User: An aspartate juts from an acidic face of KhpA, a bacterial RNA-binding protein, and I have a nanobody designed against that face.

Target: MADQVEDIVSLVESVVVPLIDYPDEFEIVGNETDGTLLVEMRVNPEDAGKVIGRQGRVIKAIRTLARAAASRANMHVEVELLD

Starting binder: QVQLQESGGGLVMTGGSLRLSCAVSGRTYNVRSMAWFRQAPGKEREFVSGMVFVLGLTYSADSVKDRFTISRDKTKNTVYLQMNSLKPEDTAVYYCAAARSVLVPGLVNEERYHYWGQGTQVTVSS

Folding the sequences together gives this model.
């Protein structure tokens, strides 16, 4: 369980970090409860648009990848960008 | 919650080697960067070596970069500090620290680390 959660958190982090200008202000935390994983991120406000993308296309792609990985582990995942 | 526990400290002769371990437990997936710091009696705590997991990046303070190596065993949730060619000046309490952030070189200070171990004593004798 912890290894699978680690893999999902690392996947999201690996996609986001190359997209942003201020990686030292990037935070990511997971909270797993009963097979549901909530992944919450914070970024510098100037980077928020880069993570969301035009018409939300980037954050939707991130969620799609995270859900595919979580499904393989029989988990439900929600990915949220905070603030 | 994340807990860190150091081990492997002790007494060693000048020129010797020692490997410190930092076992990580709890919500280990929330640890994104780790570092070793040290504090000699009467001195401020100082950075020794750091690691950013997602980048595969390791880096060390200039004073130790030729002698100390930080590494990780992901399967054991453990980070190590290999210390070679030890000098009396390396005598200190060594702390492992962990952060939820990607902490690259140049931005590392102890205030950016969220979790700390209790420390392990390293004593280097002549």

How do they meet?

Expert: That aspartate is the target's Asp24, which lies against the binder's CDR3. CDR1 spans the target helix carrying Glu6 and Glu13 and the strand from Glu27 to Asn31, while CDR2 rests on the same helix. All structures and binding outcomes here come from computation, not measurement.

User: Binder Pro105 and Glu110 make no consistent target contact. Tag Pro105Arg + Glu110Pro as better, worse or a tie.

Expert: Predicted far better, so it becomes the baseline. The backbones of binder Val104, Arg105 and Gly106 now hydrogen-bond to target Asp24, which binder Leu107 releases, and binder Val102 meets target Phe26. The loop probably resettles around the aspartate, though neither substitution can take sole credit.

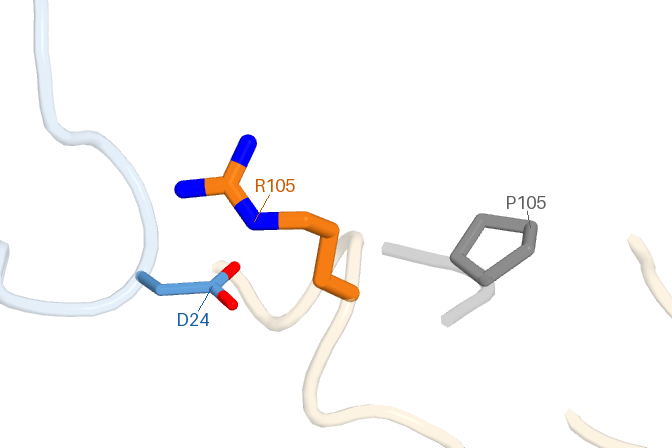
Pro105Arg beside target Asp24, with the old binder laid onto the new pose, the old side chain gray, the new one orange and the target blue. The close-ups each come from a single predicted structure, whose polar contacts are dashed; the discussion ignores those that don't recur across predictions.

User: Binder Arg32 forms salt bridges with target Glu6 and Glu13, hydrogen-bonds to Ser10 and rests against Ile28. Binder Leu55 grazes target Val17. Would Arg32Leu + Leu55Thr strengthen the grip?

Expert: No, the predicted grip is much weaker, and the baseline stays. The mutant cannot be placed reliably. Losing the arginine's charge pairing is a likely cause, but this pair does not isolate it.

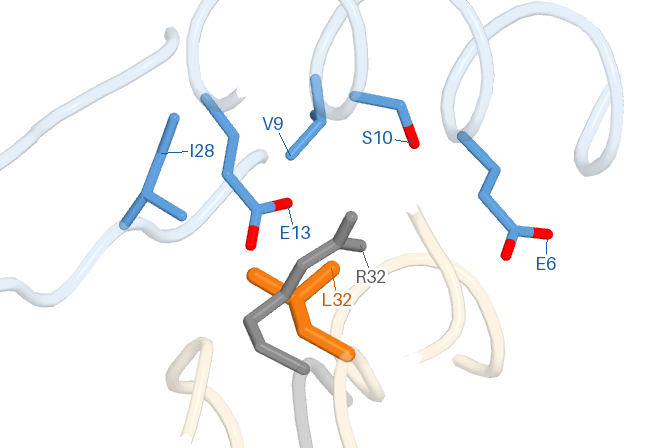
Arg32Leu with target Glu6, Ser10, Glu13 and Ile28.

User: Binder Arg27 hydrogen-bonds to target Asn31, and binder Tyr29 lies against target Val5, Glu6 and Gly30. I'm deciding whether to order Arg27Gly + Tyr29Asn. Does it bind better or worse?

Expert: Worse; predicted binding drops sharply, with no dependable pose. Glycine removes a hydrogen-bonding side chain and asparagine offers much less surface than an aromatic ring, so either could unseat CDR1.

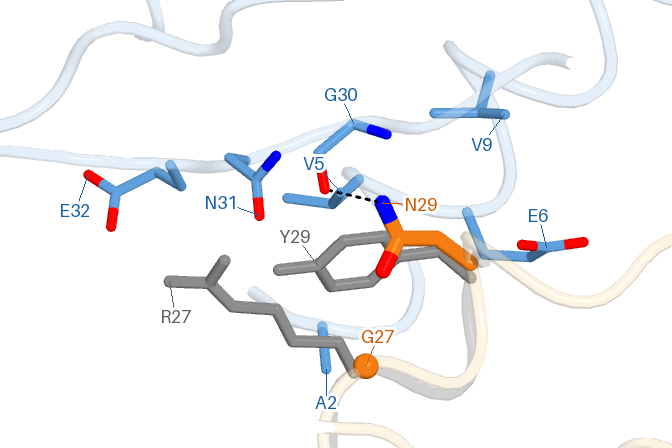
Arg27Gly + Tyr29Asn with target Val5, Glu6, Gly30 and Asn31.

User: Binder Val54 touches target Glu13 and Ser14, and binder Arg112 hydrogen-bonds to the backbone of target Asp24. Evaluate Val54Arg + Arg112Asp.

Expert: It is expected to underperform the baseline badly, and its placement is uncertain. Aspartate cannot donate the arginine's hydrogen bond and may be repelled by the acidic surface. Arginine might also crowd the valine's spot on the helix.

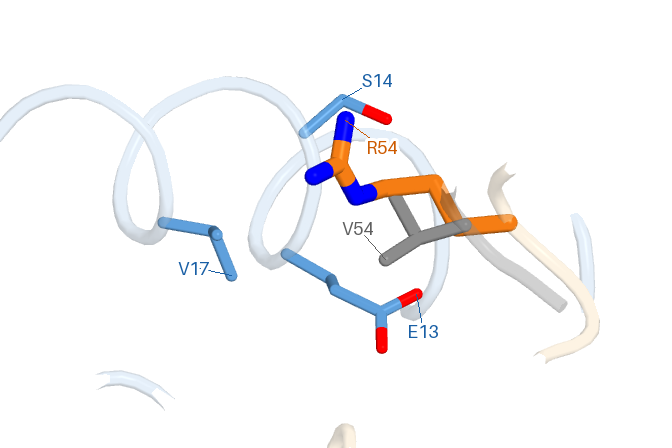
Val54Arg with target Glu13, Ser14 and Val17.

User: Binder Leu55 skims target Val17, while binder Arg100 lies across target Glu27 and Val29, pairing with the glutamate's charge. Is Leu55Tyr + Arg100Val an upgrade?

Expert: No, more of a predicted sidegrade, and it is not carried forward. Binder Tyr55 settles against target Val17, while binder Val54 loses target Ser14. Binder Val100 keeps the packing, lacks the salt bridge and makes a backbone hydrogen bond with target Ile28. Gains and losses may cancel.

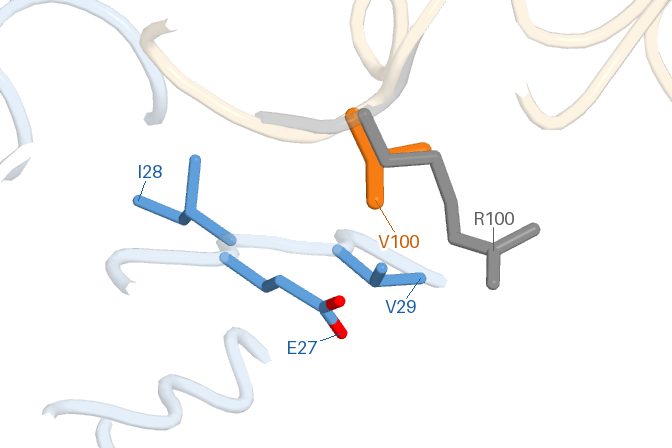
Arg100Val with target Glu27, Ile28 and Val29.

User: Binder Thr28 brushes target Ala2 and Glu6, and binder Val104 bonds through its backbone to target Asp24. Better, worse or a tie for Thr28Gly + Val104Met?

Expert: Far worse in the prediction, with no trustworthy pose. The old contacts do not explain so large a drop. Glycine might loosen CDR1, or methionine might disturb the CDR3 turn.

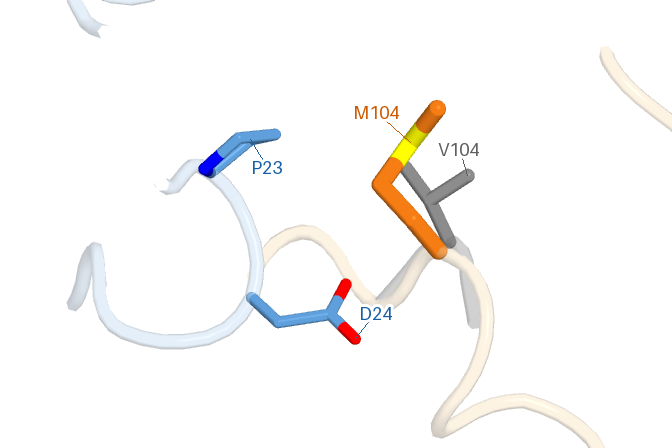
Val104Met with target Pro23 and Asp24, the mutant laid onto the earlier design's pose.

User: Would Arg32Leu alone strengthen the grip? It replaces the arginine that bridges target Glu6 and Glu13.

Expert: No, it greatly weakens the modelled grip, and no clear pose emerges. This substitution is therefore damaging by itself. Leucine can offer nonpolar contact, but presumably cannot make up for the salt bridges and the hydrogen bond to target Ser10.

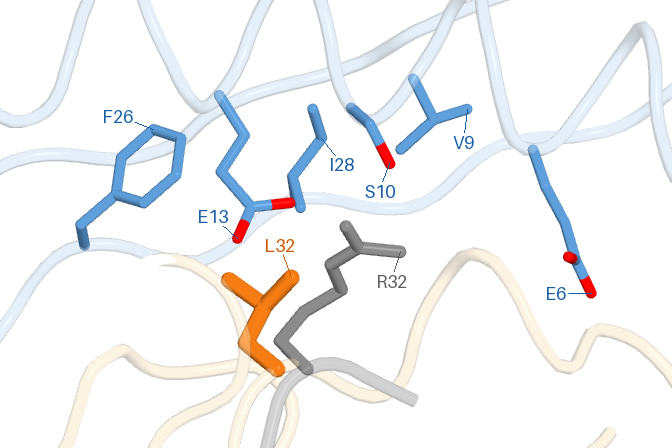
Arg32Leu with target Glu6, Ser10, Glu13, Phe26 and Ile28.

User: I'm considering ordering Tyr29Trp, where the binder's tyrosine covers target Val5, Glu6 and Gly30. Does it bind better or worse than the baseline?

Expert: Better; predicted binding improves, making this the baseline. Trp29 keeps those contacts, reaches target Ala2 and Val9, and hydrogen-bonds to the Gly30 backbone. Binder Val104 also gains contact with target Pro23. The larger ring probably fills the nonpolar patch between helix and strand more fully, with its NH supplying a polar anchor.

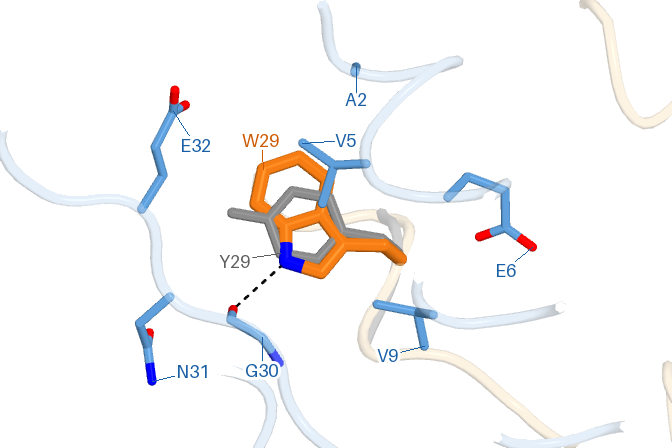
Tyr29Trp with target Ala2, Val5, Glu6, Val9 and Gly30.

User: Binder Arg32 pairs with target Glu6 and Glu13. Binder Arg100 pairs with target Glu27, touches Val29 and bonds backbone to backbone with Ile28. Is Arg32Asn + Arg100Ile an upgrade?

Expert: No, a large predicted downgrade, without a reliable pose. Asparagine is polar but short and neutral, so it probably cannot span the glutamates. Isoleucine's share of the loss is unknown.

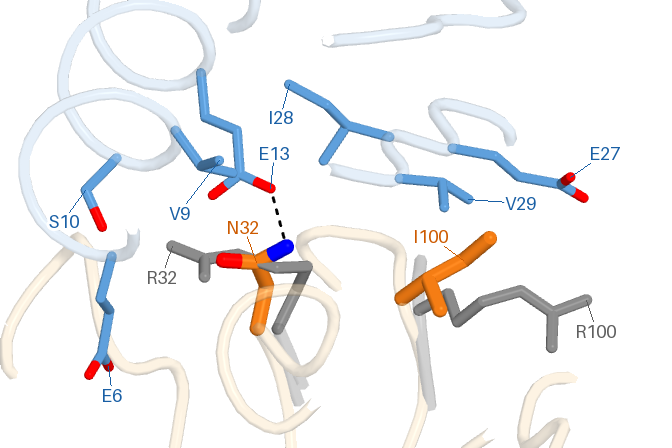
Arg32Asn + Arg100Ile with target Glu6, Glu13, Glu27, Ile28 and Val29.

User: Binder Arg105 hydrogen-bonds through its backbone to target Asp24. Evaluate Arg105Asp against the baseline.

Expert: It is predicted to outperform the baseline, and replaces it. The backbone bond persists, but Asp105 puts a negative charge close to target Asp24, and binder Val54 loses target Ser14. These contacts do not explain the gain. Aspartate often stabilizes tight turns, so an effect on loop shape is possible.

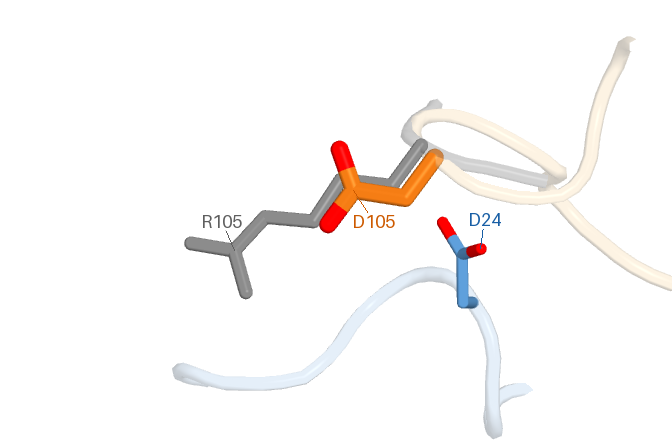
Arg105Asp beside target Asp24.

User: Binder Arg100 runs along target Glu27 to Val29, while binder Ser101 only brushes target Asp24, Phe26 and Glu27. Tag Arg100Tyr + Ser101Arg as better, worse or a tie.

Expert: Better, as computed, and both substitutions join the baseline. Binder Tyr100 preserves the strand packing and the backbone bond to target Ile28, while binder Arg101 takes over the salt bridge to target Glu27. Binder Val102 loses target Pro23, and binder Arg112 loses a salt bridge to target Asp24. Dividing packing and charge pairing between neighbors may outweigh those losses, though neither substitution is tested alone.

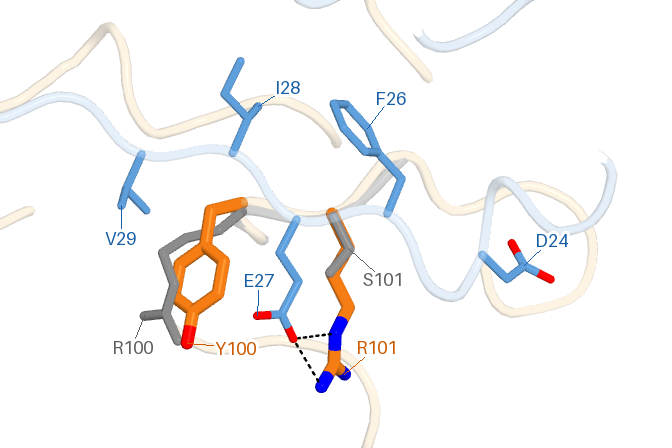
Arg100Tyr + Ser101Arg with target Asp24, Phe26, Glu27, Ile28 and Val29.

User: Binder Val104 leans on target Pro23 and bonds through its backbone to Asp24. Would Val104Lys strengthen the grip?

Expert: No, the predicted grip weakens. Lysine keeps both interactions, so the contacts leave the drop unexplained. A compact valine may support the turn better than a long, flexible side chain.

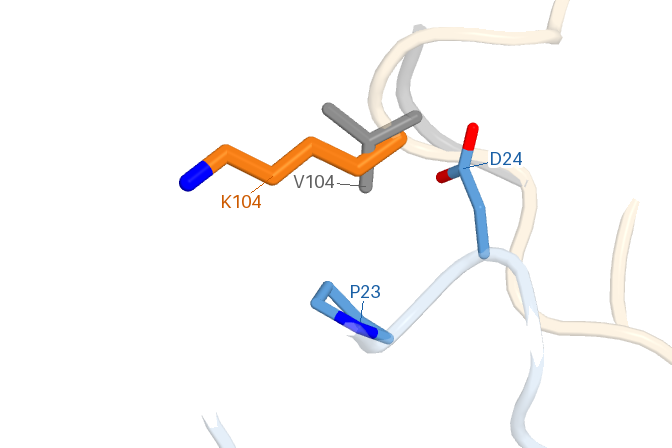
Val104Lys with target Pro23 and Asp24.

User: Binder Arg112 still hydrogen-bonds to the backbone of target Asp24. If I order Arg112Lys, should I expect better or worse binding?

Expert: Worse; computed binding drops. Lys112 has no lasting target contact, although binder Val102 picks up target Val17. Since the charge is unchanged, arginine's reach and hydrogen-bonding geometry probably matter here.

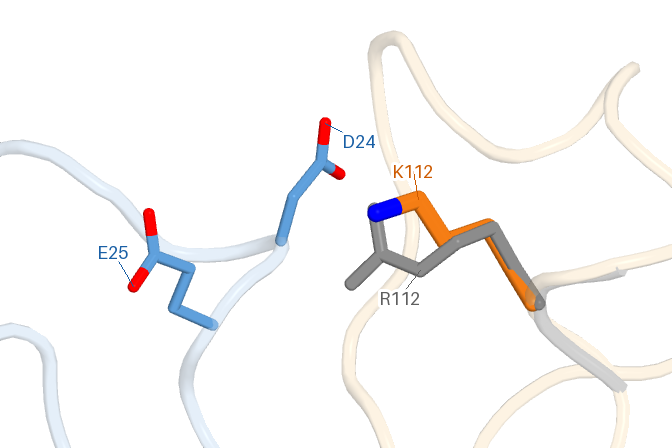
Arg112Lys with target Asp24 and Glu25.

User: Binder Val104 touches target Pro23, and both it and binder Asp105 make backbone bonds to target Asp24. Evaluate Val104Ile + Asp105Arg.

Expert: It is expected to fall far short of the baseline. Those contacts survive and the like-charge pairing disappears, so the interface offers no evident cause. The result agrees with the earlier preference for aspartate over arginine, but isoleucine may contribute too.

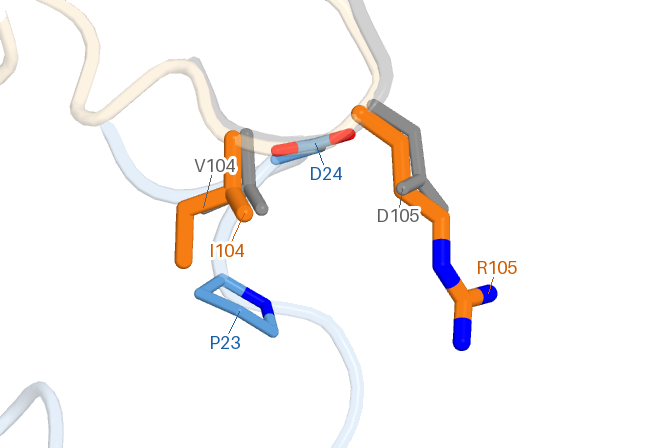
Val104Ile + Asp105Arg with target Pro23 and Asp24.

User: Binder Arg32 engages target Glu6, Ser10, Glu13 and Ile28, and binder Leu55 just reaches target Val17. Is Arg32Thr + Leu55Lys an upgrade?

Expert: No, a steep predicted downgrade, with the pose unresolved. Short, neutral threonine probably leaves the glutamates unpaired, and a lysine elsewhere appears not to compensate.

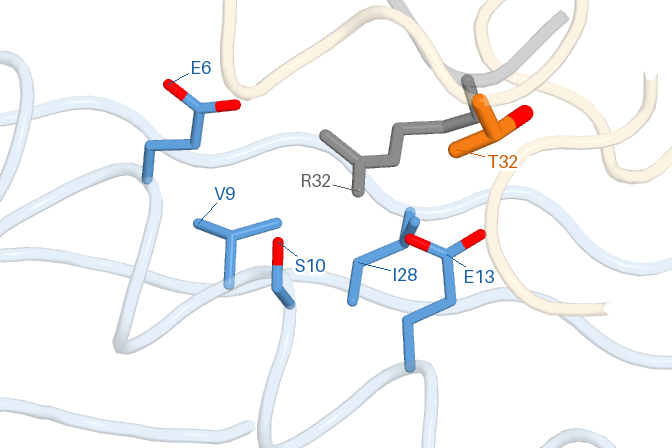
Arg32Thr with target Glu6, Ser10, Glu13 and Ile28.

User: Binder Leu55 grazes target Val17, and binder Asp105 bonds through its backbone to target Asp24. Is Leu55Met + Asp105Gln better, worse or a tie?

Expert: Predicted far worse. Binder Met55 only brushes target Val17 and Pro23, binder Gln105 keeps the backbone bond, and binder Val104 slips off target Pro23. The turn may shift without its aspartate, though methionine cannot be ruled out.

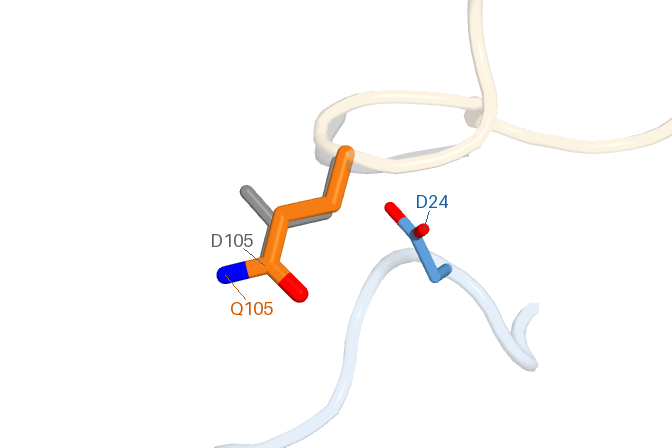
Asp105Gln beside target Asp24.

User: Would Arg32Pro strengthen the grip, at the position that contacts target Glu6, Ser10, Glu13 and Ile28?

Expert: No, the modelled grip is far weaker, and the mutant has no convincing placement. Proline lacks the arginine's charge and hydrogen-bond donors, and may also distort CDR1.

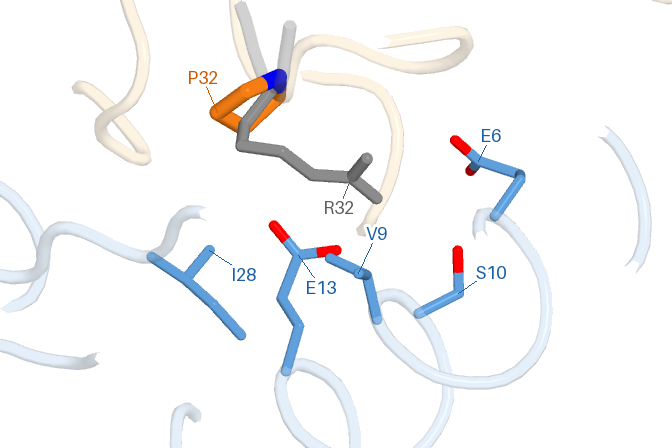
Arg32Pro with target Glu6, Ser10, Glu13 and Ile28, the mutant laid onto the earlier design's pose.

User: Which design comes out best?

Expert: The one carrying Tyr29Trp + Arg100Tyr + Ser101Arg + Pro105Asp + Glu110Pro. It is predicted to bind far better than the start, with a confidently modelled interface.

Final binder: QVQLQESGGGLVMTGGSLRLSCAVSGRTWNVRSMAWFRQAPGKEREFVSGMVFVLGLTYSADSVKDRFTISRDKTKNTVYLQMNSLKPEDTAVYYCAAAYRVLVDGLVNPERYHYWGQGTQVTVSS

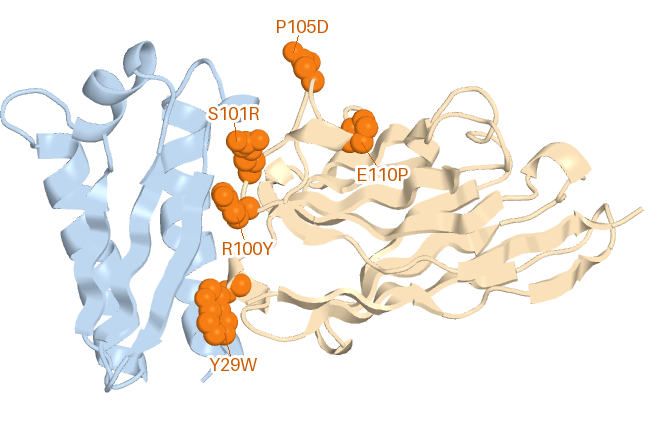
The whole final complex, with the target pale blue, the binder pale orange and the side chains that differ from the start as orange spheres.

User: What does this target want from a binder?

Expert: In CDR1, the predictions favor arginine at binder position 32, bridging target Glu6 and Glu13, and tryptophan at 29, covering the nonpolar patch around target Val5 and Val9. Along the target strand, they favor binder Tyr100 for packing together with Arg101 for pairing with target Glu27. Around target Asp24, they favor backbone hydrogen bonds from binder residues 104 to 106, with compact valine at 104 and aspartate at 105, in a loop that also carries Pro110. Binder Arg112 adds a hydrogen bond that lysine does not reproduce.

The predictions argue against replacing binder Arg32, shrinking Arg27 and the aromatic at 29 together, or enlarging Val104. They also discourage adding positive charge merely because the target is acidic: it appears most useful where the side chain reaches a specific partner.